User: How does a small helical binder grip a surface where arginines and acidic side chains lie among exposed hydrophobic patches? The target is the crossover junction endodeoxyribonuclease RusA from Alcaligenaceae.

Target: MTVIELPFPPSVNSYWRSPNSGKLAGRTLISEKGRVYRADVLEVAARYRVPMIRGRVAVTIDAFMPDRRRRDLDNMLKALLDGLVHARVIEDDSLIDKLSIERCGMAPKGFVRVFINPIRNQEAS

Starting minibinder: MFKPNNKKDYLFLFMIEEIIDASKDAKSKEEAIEIVKELMKLYEEDGIDLDELIEFAKRLAKEQ

Structure prediction before any mutation:
């Protein structure tokens, strides 16, 4: 089991951008806020020497809100999971078989506490 | 995993990775150049100092 505390993620609407014209039109690109969040996640994973958990995983997220504004819990997931994949804490978000997120209170600037458990696989080879 | 000197170096590295990834599917050298130009413009609009990004890329290449 891995437990990691991360900065509060930006909303999905702030994480990605989609240019309207040019050679990049129709592509989904990370925003500046998204790049900063990826760097924040990578710094935390490096500081605590978090190993990659390979294979299928269960992910549980305790969210500590930065303020009283109403926020949809699912709007936080894309940035958070992208950050975990990019930092090589998990292999890919398609390997998450169980995902839960819960509002657990408030804290200055907010944060999330993430629990990652491997889901046992039997290997034939 | 490389140990970062600071957060700014991480951000530059991510931008270089994005440039490489976005241009790898280009159908010609001319298309790749246009993709890189468009990405550099987006970074400039984000407030990135393009001269610093270029100098970071030169340092990265020299450290091979």
């Amino acid at each position: 089991m891995t437990v990691i505390e991360l900065p509060f993620p930006p909303s999905v609407n702030s994480y990605w951008r989609s240019p309207n014209s040019g050679k990049l039109a129709g592509r989904t690109l990370i925003s500046e806020k998204g790049r900063v969040y990826r760097a924040d996640v990578l710094e935390v994973a490096a500081r605590y020497r978090v190993p990659m958990i390979r294979g299928r995983v269960a992910v549980t997220i305790d969210a500590f809100m930065p303020d009283r504004r109403r926020r949809d819990l699912d709007n936080m997931l894309k940035a958070l999971l992208d950050g975990l994949v990019h930092a090589r804490v998990i292999e890919d978000d398609s390997l998450i078989d169980k995902l839960s997120i819960e509002r657990c209170g408030m804290a200055p600037k907010g944060f999330v506490r993430v629990f990652i458990n491997p889901i046992r696989n039997q290997e034939a080879s | 995993m490389f140990k970062p000197n600071n957060k700014k170096d991480y951000l530059f590295l991510f931008m270089i990775e994005e440039i490489i990834d976005a241009s790898k599917d280009a159908k010609s050298k001319e298309e790749a150049i246009e993709i890189v130009k468009e990405l550099m413009k987006l970074y400039e609009e984000d407030g990135i100092d393009l001269d610093e990004l270029i100098e970071f890329a030169k340092r990265l290449a020299k450290e091979q």

Model: It has to pair charges while covering nonpolar surface. All structures and outcomes here are computed by a structural model, so they are plausible but unmeasured.

The binder's first helix lays Tyr10, Leu11, Phe14 and Met15 along a RusA helix bearing Arg35, Ala39 and Leu42. Its second helix meets the target loop around Lys23 and Leu24 and reaches target Arg17. Each round makes swaps in the template, the best binder so far, and is compared with it.

User: What does Tyr10Met do?

Model: Predicted binding is stronger, and this becomes the template. Tyrosine rests on target Leu42, whereas methionine covers Ala39 too, and binder Phe14 gains contact with target Arg35. A slimmer, flexible side chain may let the helices settle together.

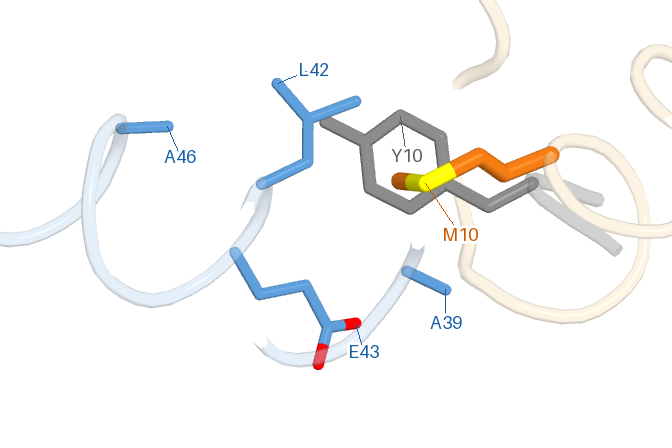
Tyr10Met near target Ala39 and Leu42, with the old side chain gray, the new one orange and target residues blue. The close-ups each come from a single predicted structure, whose polar contacts are dashed; a bond that most other predictions lack is treated as absent in the text.

User: And Leu39Val, in the second helix?

Model: It ranks about the same, so the template keeps leucine. Both side chains lie against target Leu24, suggesting that this contact tolerates a smaller hydrophobic group.

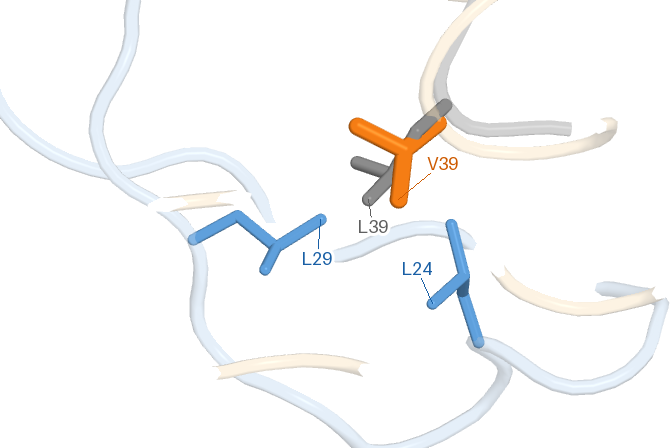
Leu39Val beside target Leu24 and Leu29.

User: What about Glu34Leu + Leu42Lys?

Model: The pair ranks far worse. In the template, Glu34 leans on target Lys23, and binder Leu42 grazes target Arg17, Pro19, Leu24 and Leu29. The variant has no reliable bound arrangement. Removing an acid near a lysine or adding positive charge near an arginine could each be responsible.

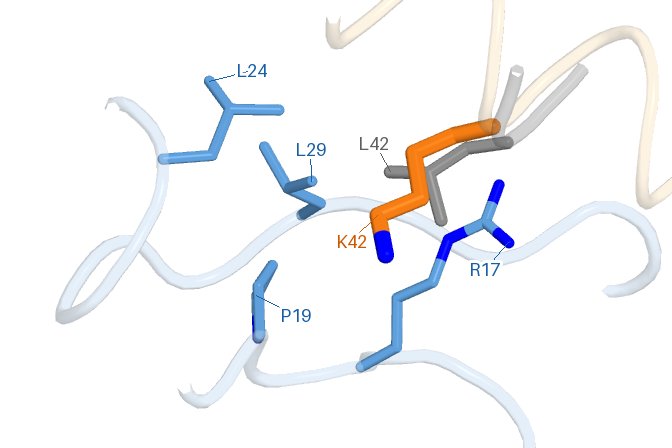
Leu42Lys among target Arg17, Pro19, Leu24 and Leu29.

User: How does Leu11Tyr + Ile35Leu fare?

Model: The calculation strongly disfavors it. Leu11 touches target Arg35, Val36 and Ala39, while tyrosine keeps only Val36. On the second helix, Leu35 retains target Lys23 and adds Leu24 and Arg27, with mixed gains and losses elsewhere. The ring may fit poorly between the helices, though neither swap is tested alone.

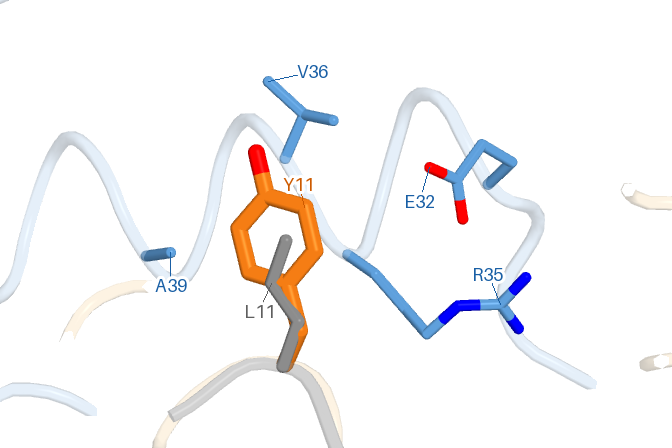
Leu11Tyr with target Arg35, Val36 and Ala39.

User: What happens with Glu38Tyr + Leu42Ala?

Model: Predicted binding is much weaker. Binder Glu38 normally lies along target Gly22, Lys23 and Leu24, hydrogen bonding to the backbone of the latter two. The variant cannot be placed with confidence. Tyrosine probably cannot copy the carboxylate's hold on that loop, and alanine may leave a gap nearby.

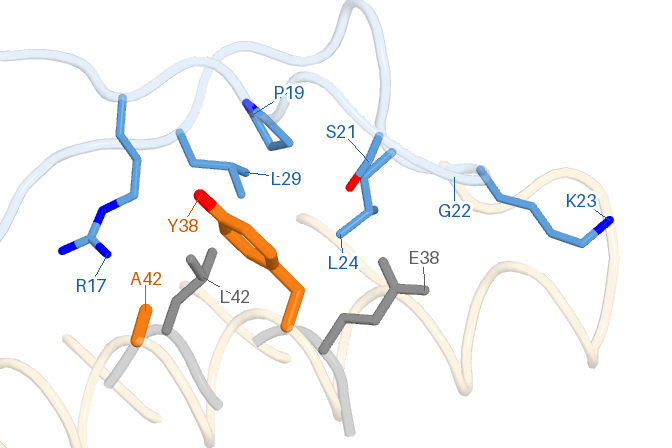
Glu38Tyr + Leu42Ala near target Arg17, Gly22, Lys23 and Leu24.

User: And Glu18Gln, in the first helix?

Model: It ranks worse. Glu18 touches target Ile30 and forms a salt bridge with target Arg35. Glutamine instead hydrogen bonds to the Ile30 backbone, while binder Leu42 reaches target Arg17. These contacts apparently do not repay the lost charge pairing.

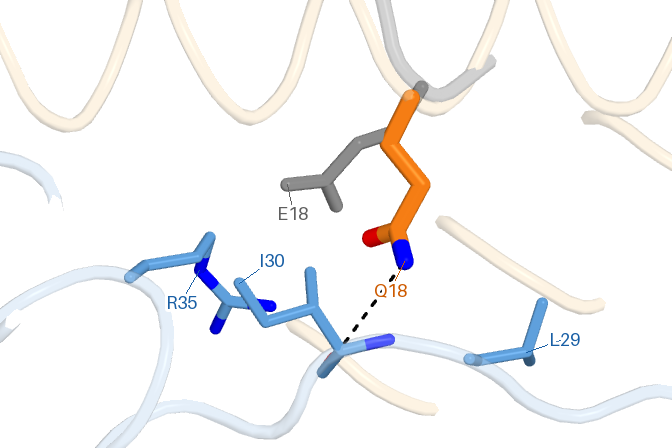
Glu18Gln beside target Leu29, Ile30 and Arg35.

User: What does Met15Leu change?

Model: Predicted binding becomes far weaker. Both residues rest on target Arg35, so the contacts do not explain it. Perhaps unbranched methionine follows the arginine's long side chain more closely.

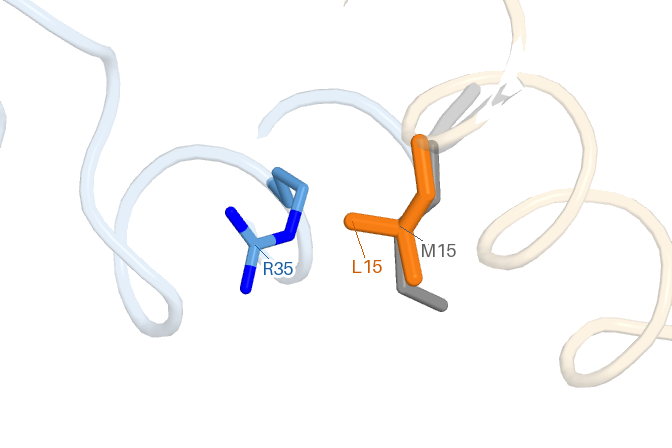
Met15Leu next to target Arg35.

User: How about Glu18Tyr?

Model: It is heavily disfavored by the calculation, which finds no dependable placement. Tyrosine cannot replace glutamate's salt bridge to target Arg35, and its ring may crowd target Ile30.

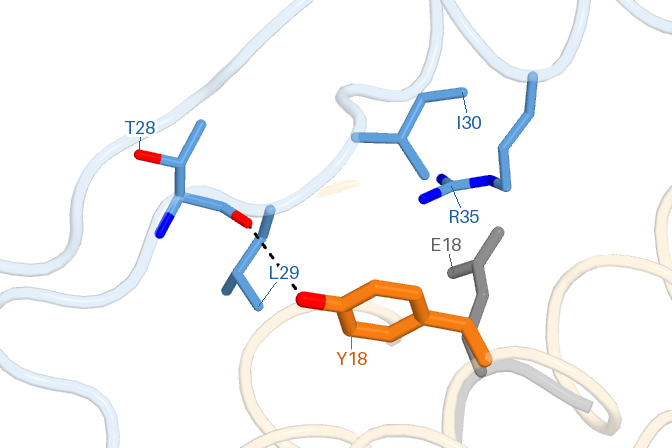
Glu18Tyr with target Thr28, Leu29, Ile30 and Arg35.

User: What comes of Leu11Val + Leu39Val?

Model: This round ranks far worse. Val11 keeps target Arg35 but loses Val36 and Ala39, and binder Phe14 slips off that arginine. Val39 still meets target Leu24. Since Leu39Val alone is neutral, the shorter reach at position 11 is the likely cause.

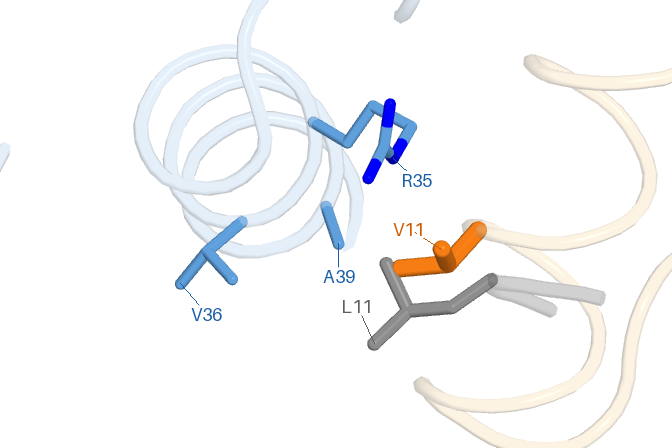
Leu11Val near target Arg35, Val36 and Ala39.

User: And Met15Leu + Tyr43Gly?

Model: Much weaker binding is predicted. Met15 and Tyr43 approach target Arg35 from different helices, and the variant yields no trustworthy complex. Glycine removes the ring and may loosen the second helix, but Met15Leu is already costly alone, so glycine's share is unknown.

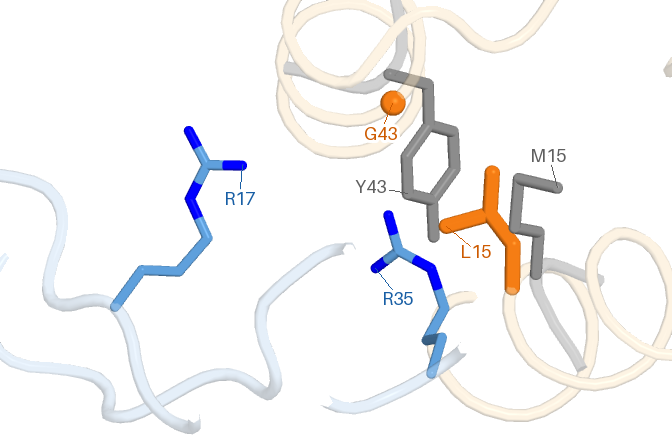
Met15Leu + Tyr43Gly with target Arg17 and Arg35.

User: What about Asp46Ile, in the second helix?

Model: It ranks far worse. Asp46 forms a salt bridge with target Arg17, despite lying against the like-charged target Glu32. With isoleucine, the binder's position is uncertain. Losing the salt bridge plausibly outweighs any relief from repulsion.

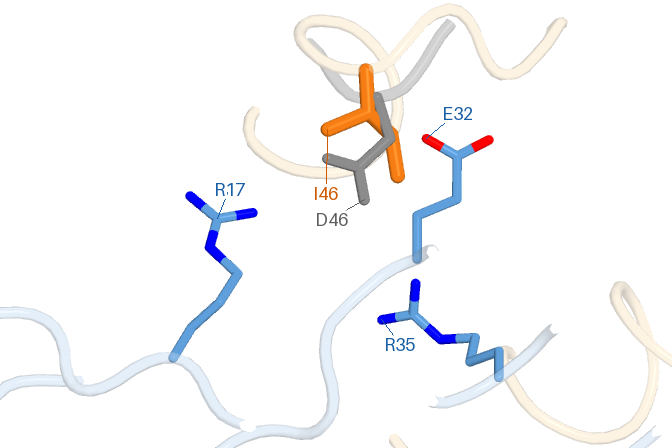
Asp46Ile among target Arg17, Glu32 and Arg35.

User: How does Met10Asn do?

Model: The calculation disfavors it by a wide margin. Asparagine keeps target Leu42 but gives up Ala39, and binder Phe14 loses target Arg35. A short polar amide seems a poor cover for this nonpolar patch.

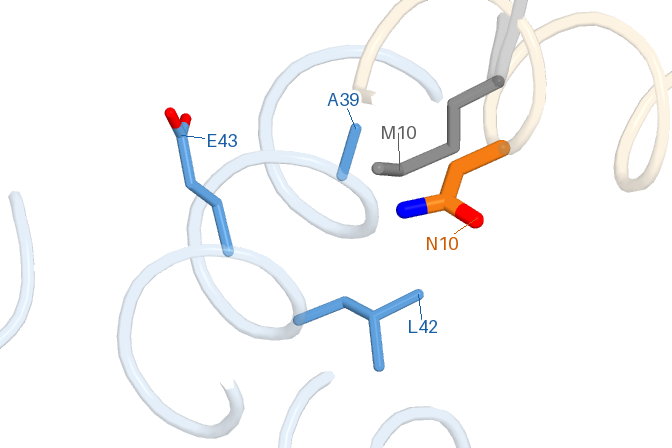
Met10Asn beside target Ala39, Leu42 and Glu43.

User: And Asp46Glu?

Model: Predicted binding is weaker. Glutamate keeps the salt bridge to target Arg17 and adds one to Arg35, but no longer rests on target Glu32 while staying near its charge. A backbone hydrogen bond to target Arg27 also shifts from binder Ala22 to Asp21. The contacts give no clear reason, though the longer chain may nudge the binder out of position.

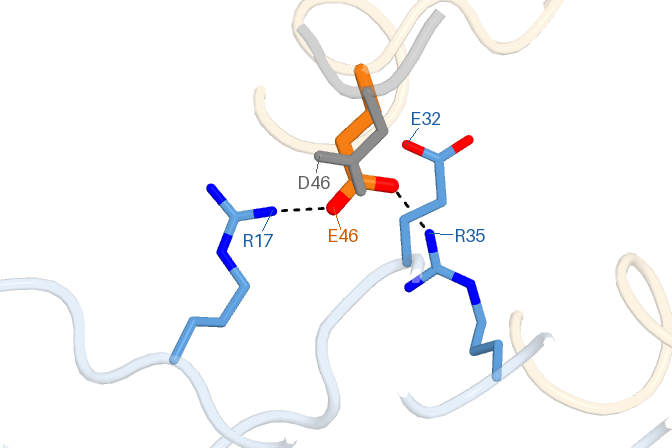
Asp46Glu with target Arg17, Glu32 and Arg35.

User: What happens with Met10Ile + Leu39Met?

Model: The pair ranks better and is carried forward as the template. Ile10 keeps target Ala39 and trades Leu42 for Glu43, while Met39 touches target Leu24 as leucine does. Both positions stay hydrophobic and may fit more snugly, but neither swap can be credited alone.

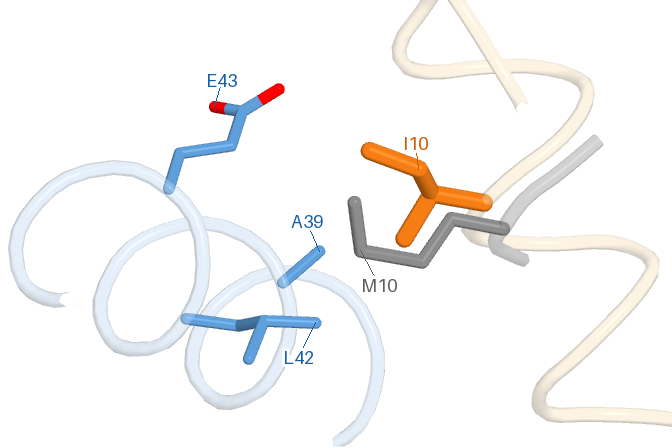
Met10Ile near target Ala39, Leu42 and Glu43.

User: How about Met15Leu + Ala22Val?

Model: Predicted binding is far weaker. Leu15 still meets target Arg35, while Val22 rests against target Arg27 without alanine's backbone hydrogen bond to it. Binder Glu18 shifts toward target Leu29 and loses its Arg35 salt bridge, and Leu11 leaves target Val36. A new salt bridge from binder Asp25 to target Arg27 apparently cannot compensate. Met15Leu could account for much of this.

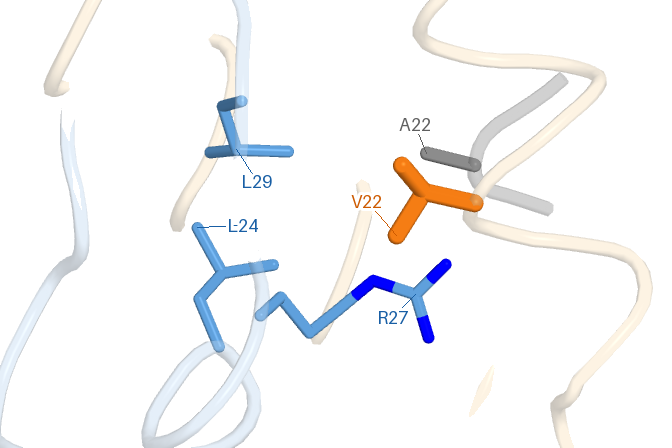
Ala22Val beside target Leu24, Arg27 and Leu29.

User: What does Glu18Gln do on this template?

Model: Here it ranks far worse. Glutamine hydrogen bonds to target Arg35 and the Ile30 backbone, replacing glutamate's salt bridge. Binder Asp46 now pairs with that arginine, so the result suggests that the charge matters specifically at position 18.

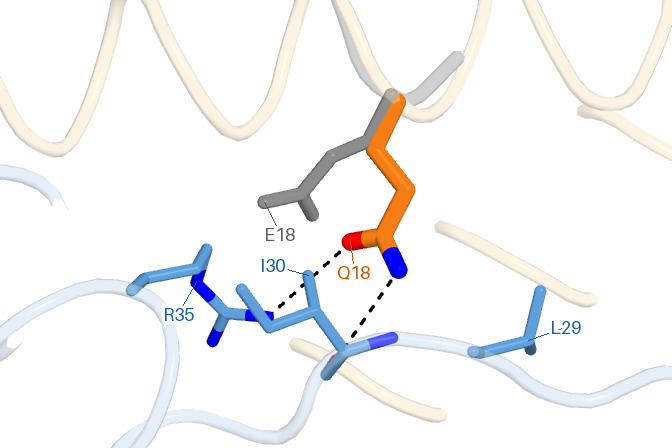
Glu18Gln with target Leu29, Ile30 and Arg35.

User: And Glu18Gln + Ile48Val?

Model: The calculation strongly disfavors the combination. Gln18 only brushes target Leu29, Ile30 and Arg35, without the salt bridge. In a binder loop, Ile48 skims target Glu32, whereas valine makes no lasting contact. Glu18Gln could explain the drop by itself.

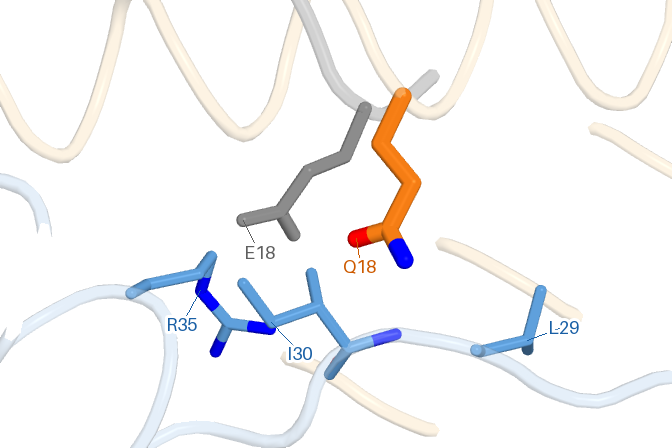
Glu18Gln near target Leu29, Ile30 and Arg35.

User: What about Leu11Glu?

Model: It ranks far worse. Glutamate keeps leucine's contacts with target Arg35 and Val36 and adds a salt bridge to the arginine. However, binder Phe14 loses target Arg35 and Leu42, and Ile10 moves from target Glu43 to Leu42. Partly burying a charge and disturbing the neighboring ring may cost more than the pairing returns.

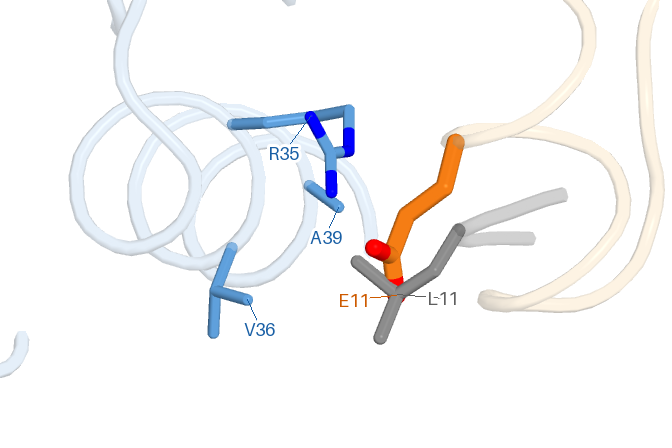
Leu11Glu beside target Arg35, Val36 and Ala39.

User: Which design is best overall?

Model: The template carrying Tyr10Ile + Leu39Met relative to the start. It ranks far better than the starting binder, and its interface is predicted with confidence.

Final sequence: MFKPNNKKDILFLFMIEEIIDASKDAKSKEEAIEIVKEMMKLYEEDGIDLDELIEFAKRLAKEQ

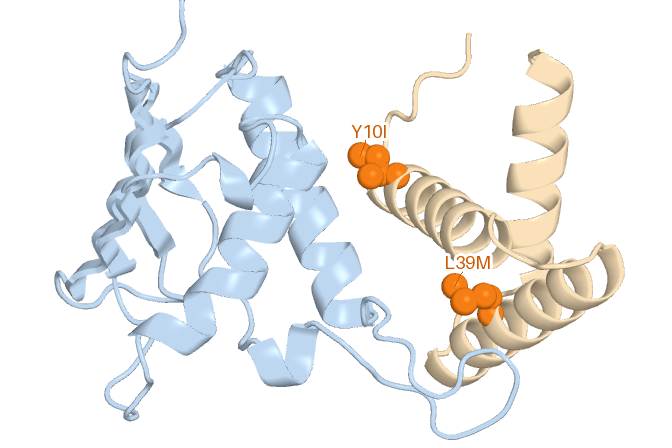
The final complex, with the target pale blue, the binder pale orange and the Tyr10Ile + Leu39Met side chains as orange spheres.

User: What does this target want from a binder?

Model: The predictions favor surrounding target Arg35 with binder Leu11, Phe14, Met15 and Tyr43, while Glu18 supplies the opposite charge. Shape appears to matter, with leucine preferred at 11 and methionine at 15. Position 10 does best with a nonaromatic hydrophobic side chain over target Ala39.

On the second helix, they favor a short acid at 46 for target Arg17 and a hydrophobic residue at 39, where size is more forgiving, for target Leu24. The best design also keeps Glu38 bonded to the target loop's backbone and Leu42 nearby, though these are changed only in paired swaps.

The predictions argue against removing the acids at 18 and 46, putting a small polar group at 10, or making 11 shorter, aromatic or acidic. An extra salt bridge is no guarantee of stronger predicted binding when the packing around it shifts.